# Edits to a minibinder for a DUF2141 domain-containing protein from Methylotenera

Target sequence: MKTYKLLLAVCMAFFSLAATAQDAFRLSVNLEQVKNNKGNIFVELYSDPATFRKSAKAFKIIKTQAVEGASNVTFENLAAGTYAVLTYHDEDGNNEMNKRFGMIPTEGYGLSNNPKVMGPPSFKDSQFEVRQDTEISIHFNY

Starting binder sequence: EEEFFGFMGSGDFRERARELRDELVEVIYLHYGRKRGYSYSEVRDFVSEALVEILSEDPGALDEIEEEAEEFIAAAAAQ

Structure prediction before any mutation:
């Protein structure tokens, strides 16, 4: 009886630990090669390919003051899954990613995986997995 | 190439979009793509895919992009 109670208590504690270990991962995003301190940087996290690059439908957005060179932002409480990050440097403060001809960013931008493509690619080019606390680095292109 | 804008259906619209694509490829390559290390064909692929995405969501954007491209080219020629 005492042995069973101890085993049951350990199992219940283990279930409590498993419940607290539910998907709540941290994604740390290093922002690198930021040109200047002007304006803000928007870091947009996407989880659905159909909404990719549609800012109003981003899963999560962090707005932070631009810091020349390098800085970091962190997304908390992420479920395990596939994500993509689009970030841009809003130097003029209009809260938008400025584009020429509707397609060429005129201010700095970056994508997870740092793909060698012009402008924002498909979700597939930028996608990555979060299965634990994860850290990525994104290089800004000007 | 001819299926490039086939989803749009209109021959006049499709021809305008193709002409715009060809013009933008040259402009974007010379003024943006080359200095960033992209090949001409990489720029062409980008412009093609971007136009399909933009115009499939908003066909009226064709007028706006044409106007901006013409203004850009005219400003560049005046220098």
């Amino acid at each position: 009886m005492k042995t069973y109670k101890l085993l049951l208590a350990v199992c219940m504690a283990f279930f409590s630990l498993a419940a607290t270990a539910q998907d709540a991962f941290r994604l740390s995003v290093n922002l690198e090669q930021v040109k200047n301190n002007k304006g803000n940087i928007f870091v947009e996290l996407y989880s659905d390919p159909a909404t990719f690059r549609k800012s109003a439908k981003a899963f999560k957005i962090i707005k932070t003051q631009a810091v020349e060179g390098a800085s970091n932002v962190t997304f908390e409480n992420l479920a395990a899954g596939t994500y993509a990050v689009l970030t841009y440097h809003d130097e003029d403060g209009n809260n938008e990613m400025n584009k020429r001809f509707g397609m060429i960013p005129t201010e700095g931008y970056g994508l997870s995986n740092n793909p060698k493509v012009m402008g924002p690619p498909s979700f597939k080019d930028s996608q990555f997995e979060v299965r634990q606390d994860t850290e990525i680095s994104i290089h800004f292109n000007y | 190439e001819e299926e490039f804008f086939g989803f749009m259906g209109s021959g006049d619209f499709r021809e305008r979009a193709r002409e715009l694509r060809d013009e933008l490829v040259e402009v974007i390559y010379l003024h943006y793509g080359r200095k960033r290390g992209y090949s001409y064909s990489e720029v062409r692929d980008f412009v093609s895919e971007a136009l399909v995405e933009i115009l499939s969501e908003d066909p009226g954007a064709l007028d706006e992009i044409e106007e901006e491209a013409e203004e850009f080219i005219a400003a560049a020629a005046a220098q």

All structures and binding outcomes described here were predicted by computation rather than measured.

## Contacts around target F101 and M103

Round 1 edited the starting binder, which served as the template, with V to Y at position 43, V to Y at position 47 and F to Q at position 72. The variant ranked far worse. Binder V43 and V47 had rested against target M118 and M103, and binder F72 against target R100 and F101. No reliable pose emerged, perhaps because the tyrosines crowded the methionines or glutamine covered the target's ring poorly.

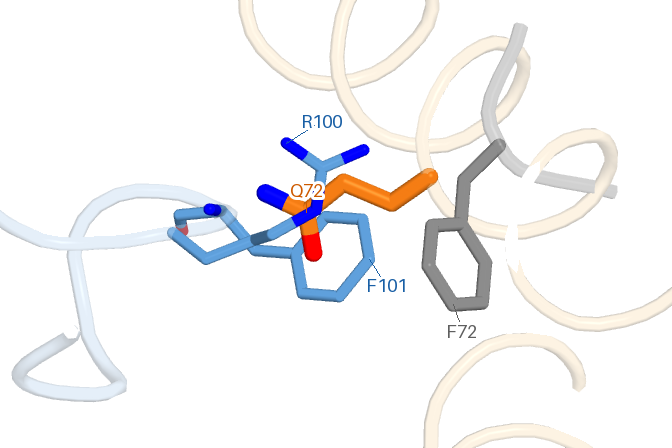
F to Q at position 72 near target R100 and F101, overlaid on the template pose, with the old side chain gray, the new one orange and target residues blue. Dashes in these pictures mark polar contacts in a single prediction; the text follows the consensus of the predictions, so the two can differ.

In round 2, I to E at position 28 and E to R at position 53 were predicted to diminish binding sharply. Binder I28 had touched target F101, M103 and I104, and binder E53 had formed a salt bridge with target R53. The new pose was uncertain, but a charge among nonpolar groups and two facing arginines were both plausible penalties.

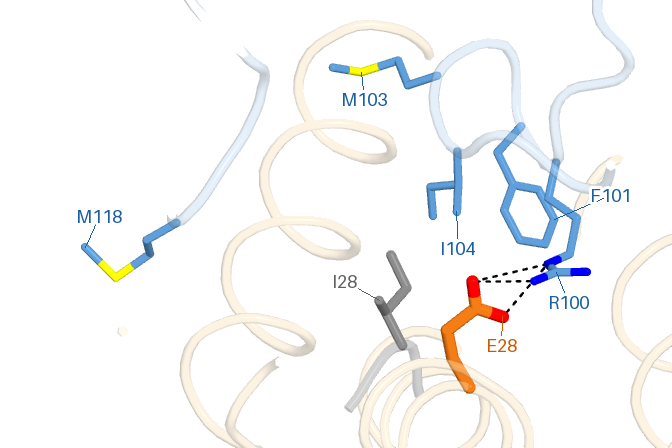
I to E at position 28 with target R100, F101, M103, I104 and M118.

Round 3 paired E to M at position 57 with E to H at position 68 and ranked far worse, with no dependable pose. Binder E57 had formed a salt bridge with target K54. Binder E68 had formed another with target R100 and hydrogen-bonded to the backbone of target F101. Losing either negative charge could have mattered.

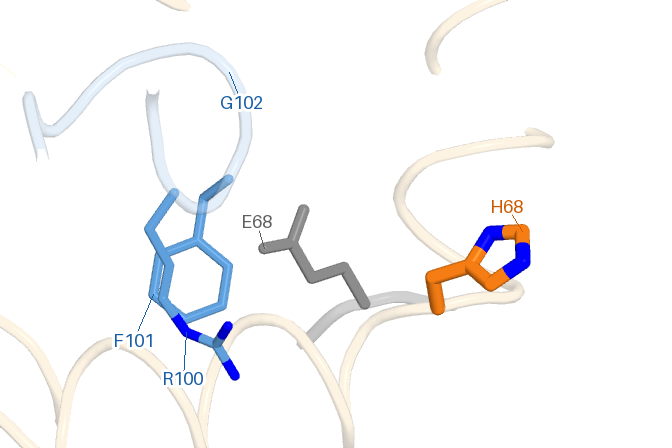
E to H at position 68 near target R100, F101 and G102, overlaid on the template pose.

Round 4 introduced F to L at position 46 and E to D at position 68, which were predicted to destabilize the complex greatly. Binder F46 had spanned target M103, I104, M118 and G119. Aspartate kept the charge at binder position 68 but may have been too short to reach target R100 and F101. The binder could not be placed with confidence, and the two effects were not separable.

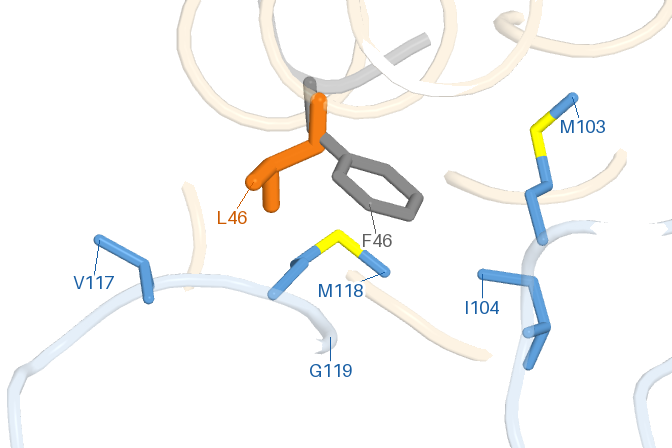
F to L at position 46 near target M103, I104, M118 and G119, overlaid on the template pose.

## Contacts around target I104 and M118

Round 5 combined F to V at position 5, Y to G at position 32 and R to E at position 36. It ranked far worse and gave no trustworthy pose. Binder F5 had lacked a steady target contact, Y32 had leaned on target I104, and R36 had grazed target I104 and Y142. Glycine removed a ring and may have loosened the first helix, while glutamate reversed a nearby charge.

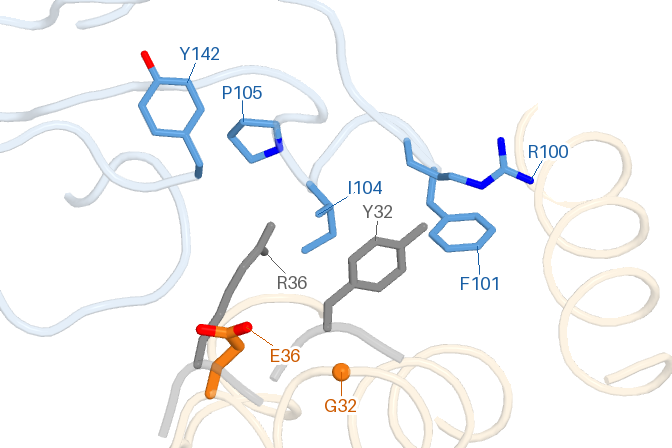
Y to G at position 32 and R to E at position 36 near target I104, P105 and Y142, overlaid on the template pose.

A large drop in binding was predicted for round 6, which made E to I at position 42 and I to V at position 65. Binder E42 had no consistent partner on the target, whereas binder I65 had touched target F101. Shortening the latter may have left a gap beside the ring, although the pose was too uncertain to show this.

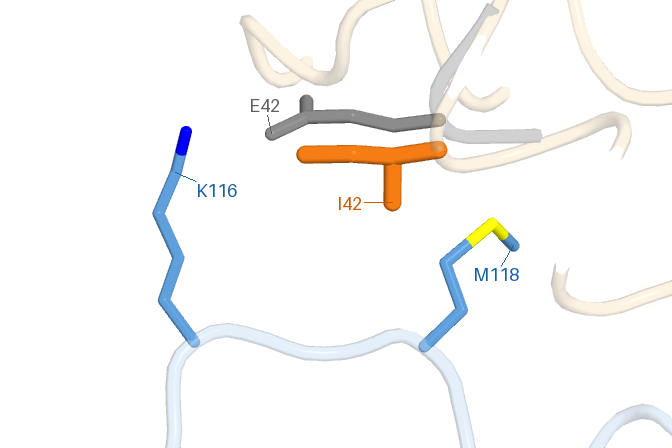
E to I at position 42 near target K116 and M118, overlaid on the template pose.

With Y to I at position 38 and E to N at position 53, round 7 ranked far worse and the binding mode was unresolved. Binder Y38, in a loop, had lain against target M118. Isoleucine offered less reach there, and neutral asparagine could not reproduce the salt bridge to target R53.

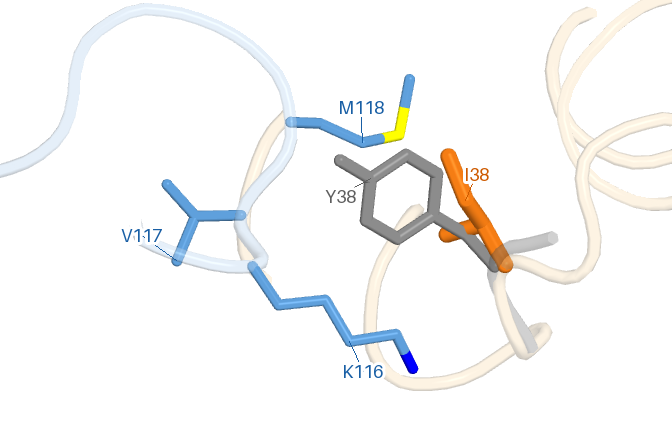
Y to I at position 38 near target K116, V117 and M118, overlaid on the template pose.

In round 8, I to V at position 28 and A to N at position 50 were predicted to boost binding. Binder V28 kept the contacts with target F101 and I104 but no longer reached M103, while binder N50 touched target M103 as alanine had. Binder Y32 also gained a hydrogen bond to target R100. The smaller valine may have let the first helix settle differently, though neither edit was tested alone. Both were carried forward in the new template.

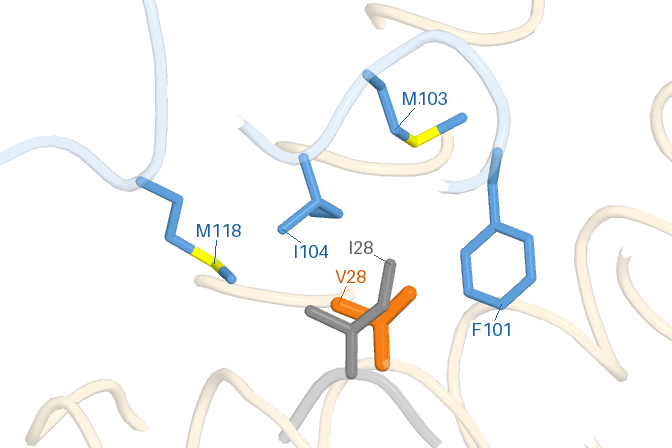
I to V at position 28 with target F101, M103, I104 and M118.

## The margins of the interface

Round 9 made G to L at position 33, D to R at position 45 and E to L at position 49, and ranked far worse than the new template. Binder G33 had just brushed target M118, and the two acidic residues had made no steady target contact. No convincing pose was found; one possibility was that leucine did not fit the space glycine had occupied.

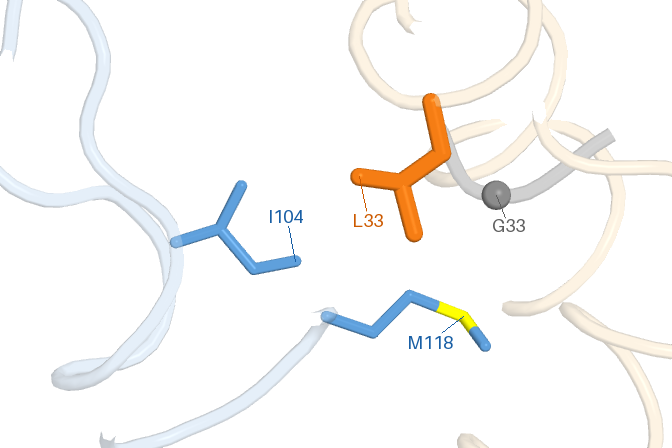
G to L at position 33 with target I104 and M118.

The edits of round 10, D to N at position 58, E to A at position 70 and F to Y at position 72, were predicted to destabilize the complex severely. Of the original binder residues, only F72 had consistently touched the target, at R100 and F101. An added hydroxyl may have suited that site poorly, or the lost charges may have mattered indirectly. The uncertain pose left this open.

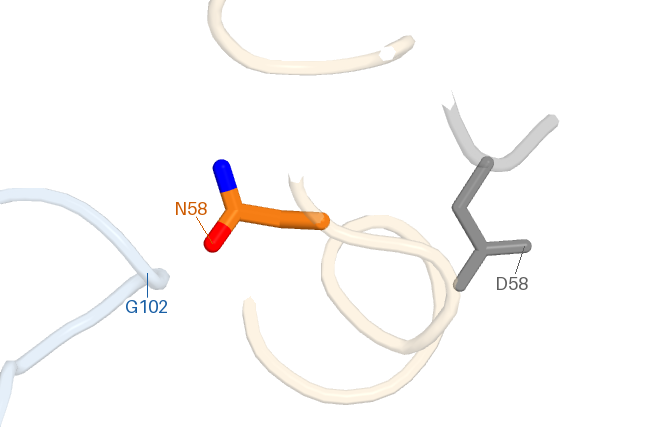
D to N at position 58 near target G102, overlaid on the template pose.

Round 11 applied D to R at position 45, E to L at position 49 and V to E at position 52. Its rank was essentially unchanged, and the template stayed. Binder L49 now met target G119 and P120, R45 grazed target M118, and E52 found no steady partner. Binder N50 also reached target P120, but Y38 lost its contacts with target K116 and V117, including a backbone hydrogen bond. These gains and losses may have cancelled out.

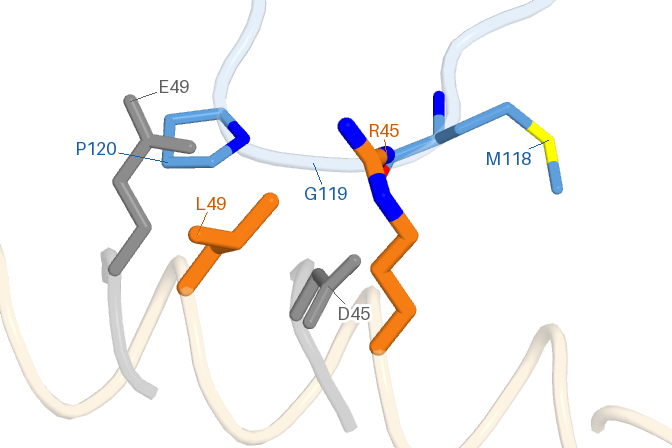
E to L at position 49 and D to R at position 45 with target M118, G119 and P120.

In round 12, G to L at position 33 and E to Q at position 42 ranked far worse, without a well-defined pose. Binder E42 had made no steady target contact. Both variants carrying binder L33 had now fared badly, whereas its companions from round 9 were tolerated in round 11. This suggested that there was little room near target M118 for a bulky residue at that position.

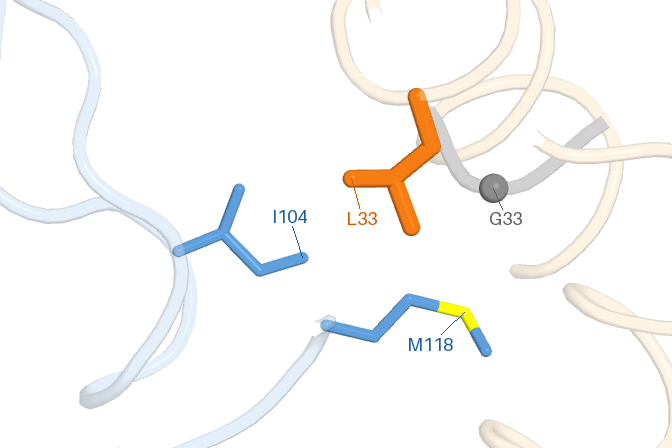
G to L at position 33 beside target I104 and M118.

Round 13 brought together R to L at position 34, D to R at position 45 and V to E at position 52, and was predicted to diminish binding greatly. None of these positions steadily touched the target before or after, so direct contacts did not explain the result. Elsewhere, binder Y32 gained contact with target T106, and binder K35 and R36 with target Y142. However, binder Y32 lost its hydrogen bond to target R100, V47 its contact with target M103, and E53 its salt bridge to target R53, suggesting a shifted pose.

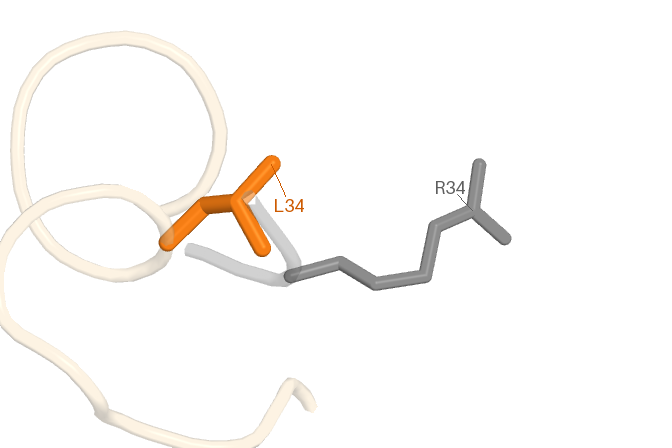
R to L at position 34, with the old binder overlaid on the new pose and no target residue close enough to draw.

## Contacts around target G119, P120 and R100

Round 14 joined D to R at position 45, F to L at position 46 and E to L at position 49. The variant ranked far better and became the template. Of the four target residues that binder F46 had touched, L46 kept only M118. Binder L49 gained target G119, and R45 skimmed target M118. Binder E42 acquired a salt bridge to target K116 and a contact with M118, and binder R36 hydrogen-bonded to the backbone of target Y142. Binder Y38 and V43 both left target M118, and Y38 stopped packing against V117.

The smaller residue at binder position 46 may have allowed this rearrangement. It was never isolated, however, and had accompanied a large loss in round 4, so its value appeared to depend on the surrounding sequence.

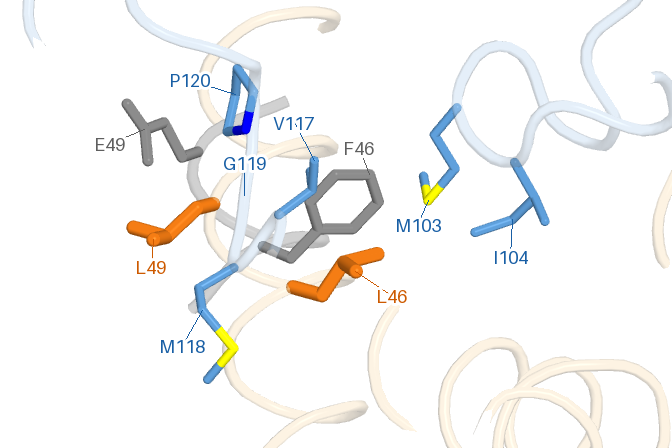
F to L at position 46 and E to L at position 49 with target M103, I104, M118, G119 and P120.

Y to F at position 32 and L to I at position 49, in round 15, were predicted to destabilize the complex substantially. Binder F32 still lay against target R100 and I104 but lacked the hydroxyl that had hydrogen-bonded to R100. Binder I49 touched target P120 instead of G119. The links from binder R36 to target Y142 and from binder E42 to target K116 disappeared, as did the contact of binder E53 with target P120. Either modest edit could have unsettled this network.

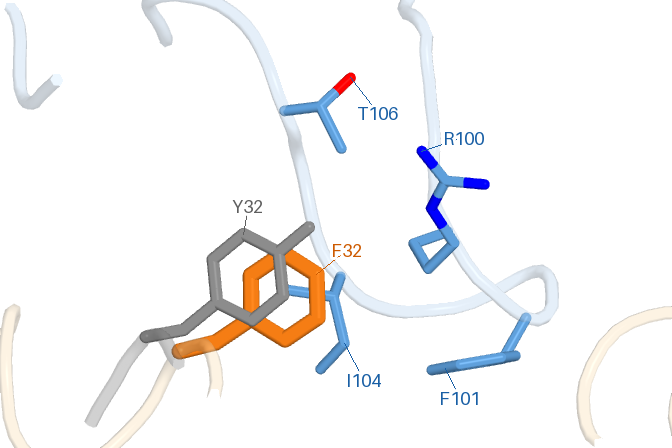
Y to F at position 32 with target R100, F101, I104 and T106.

Round 16 tested N to H at position 50 and E to R at position 53, and ranked far worse, with no reliable pose. Binder N50 had touched target M103 and P120, where histidine may have been too bulky. As in round 2, arginine replaced the acidic partner of target R53 with a like charge.

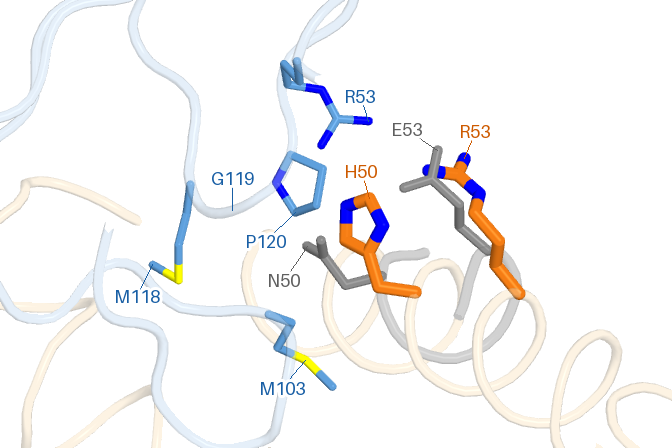
N to H at position 50 and E to R at position 53 with target R53, M103 and P120.

## The overall interface

The best design came from round 14. It carried V28, R45, L46, L49 and N50, ranked far better than the starting binder and had a confidently predicted interface.

Final binder sequence: EEEFFGFMGSGDFRERARELRDELVEVVYLHYGRKRGYSYSEVRRLVSLNLVEILSEDPGALDEIEEEAEEFIAAAAAQ

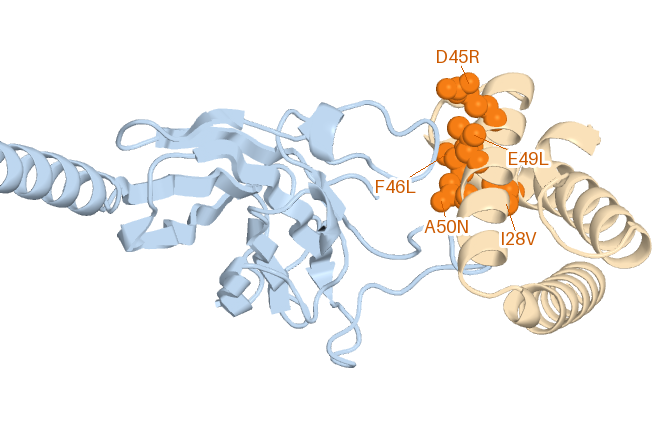
The final complex, with the target pale blue, the binder pale orange and side chains that differ from the start shown as orange spheres.

Because edits came in groups, preferences at single positions remained inferences. The predictions favored nonpolar cover for the target's loops: binder L24, V27, V28, I65 and F72 around target F101; V47, L51 and I54 on target M103, joined by the small polar N50; and leucines at 46 and 49 against target M118 and G119.

Around this core, they favored glutamates at binder positions 42, 53 and 68, facing target K116, R53 and R100. Binder Y32 supplied a hydrogen bond to target R100, while binder R36 and Y38 bonded to the target backbone at P105 and Y142, and at V117, respectively. The changes to avoid, judging from the poorly ranked variants, were bulk at binder position 33, a charge at 28, removal of the hydroxyl at 32, more polar residues at 72, and replacement of the glutamates facing the target's basic residues.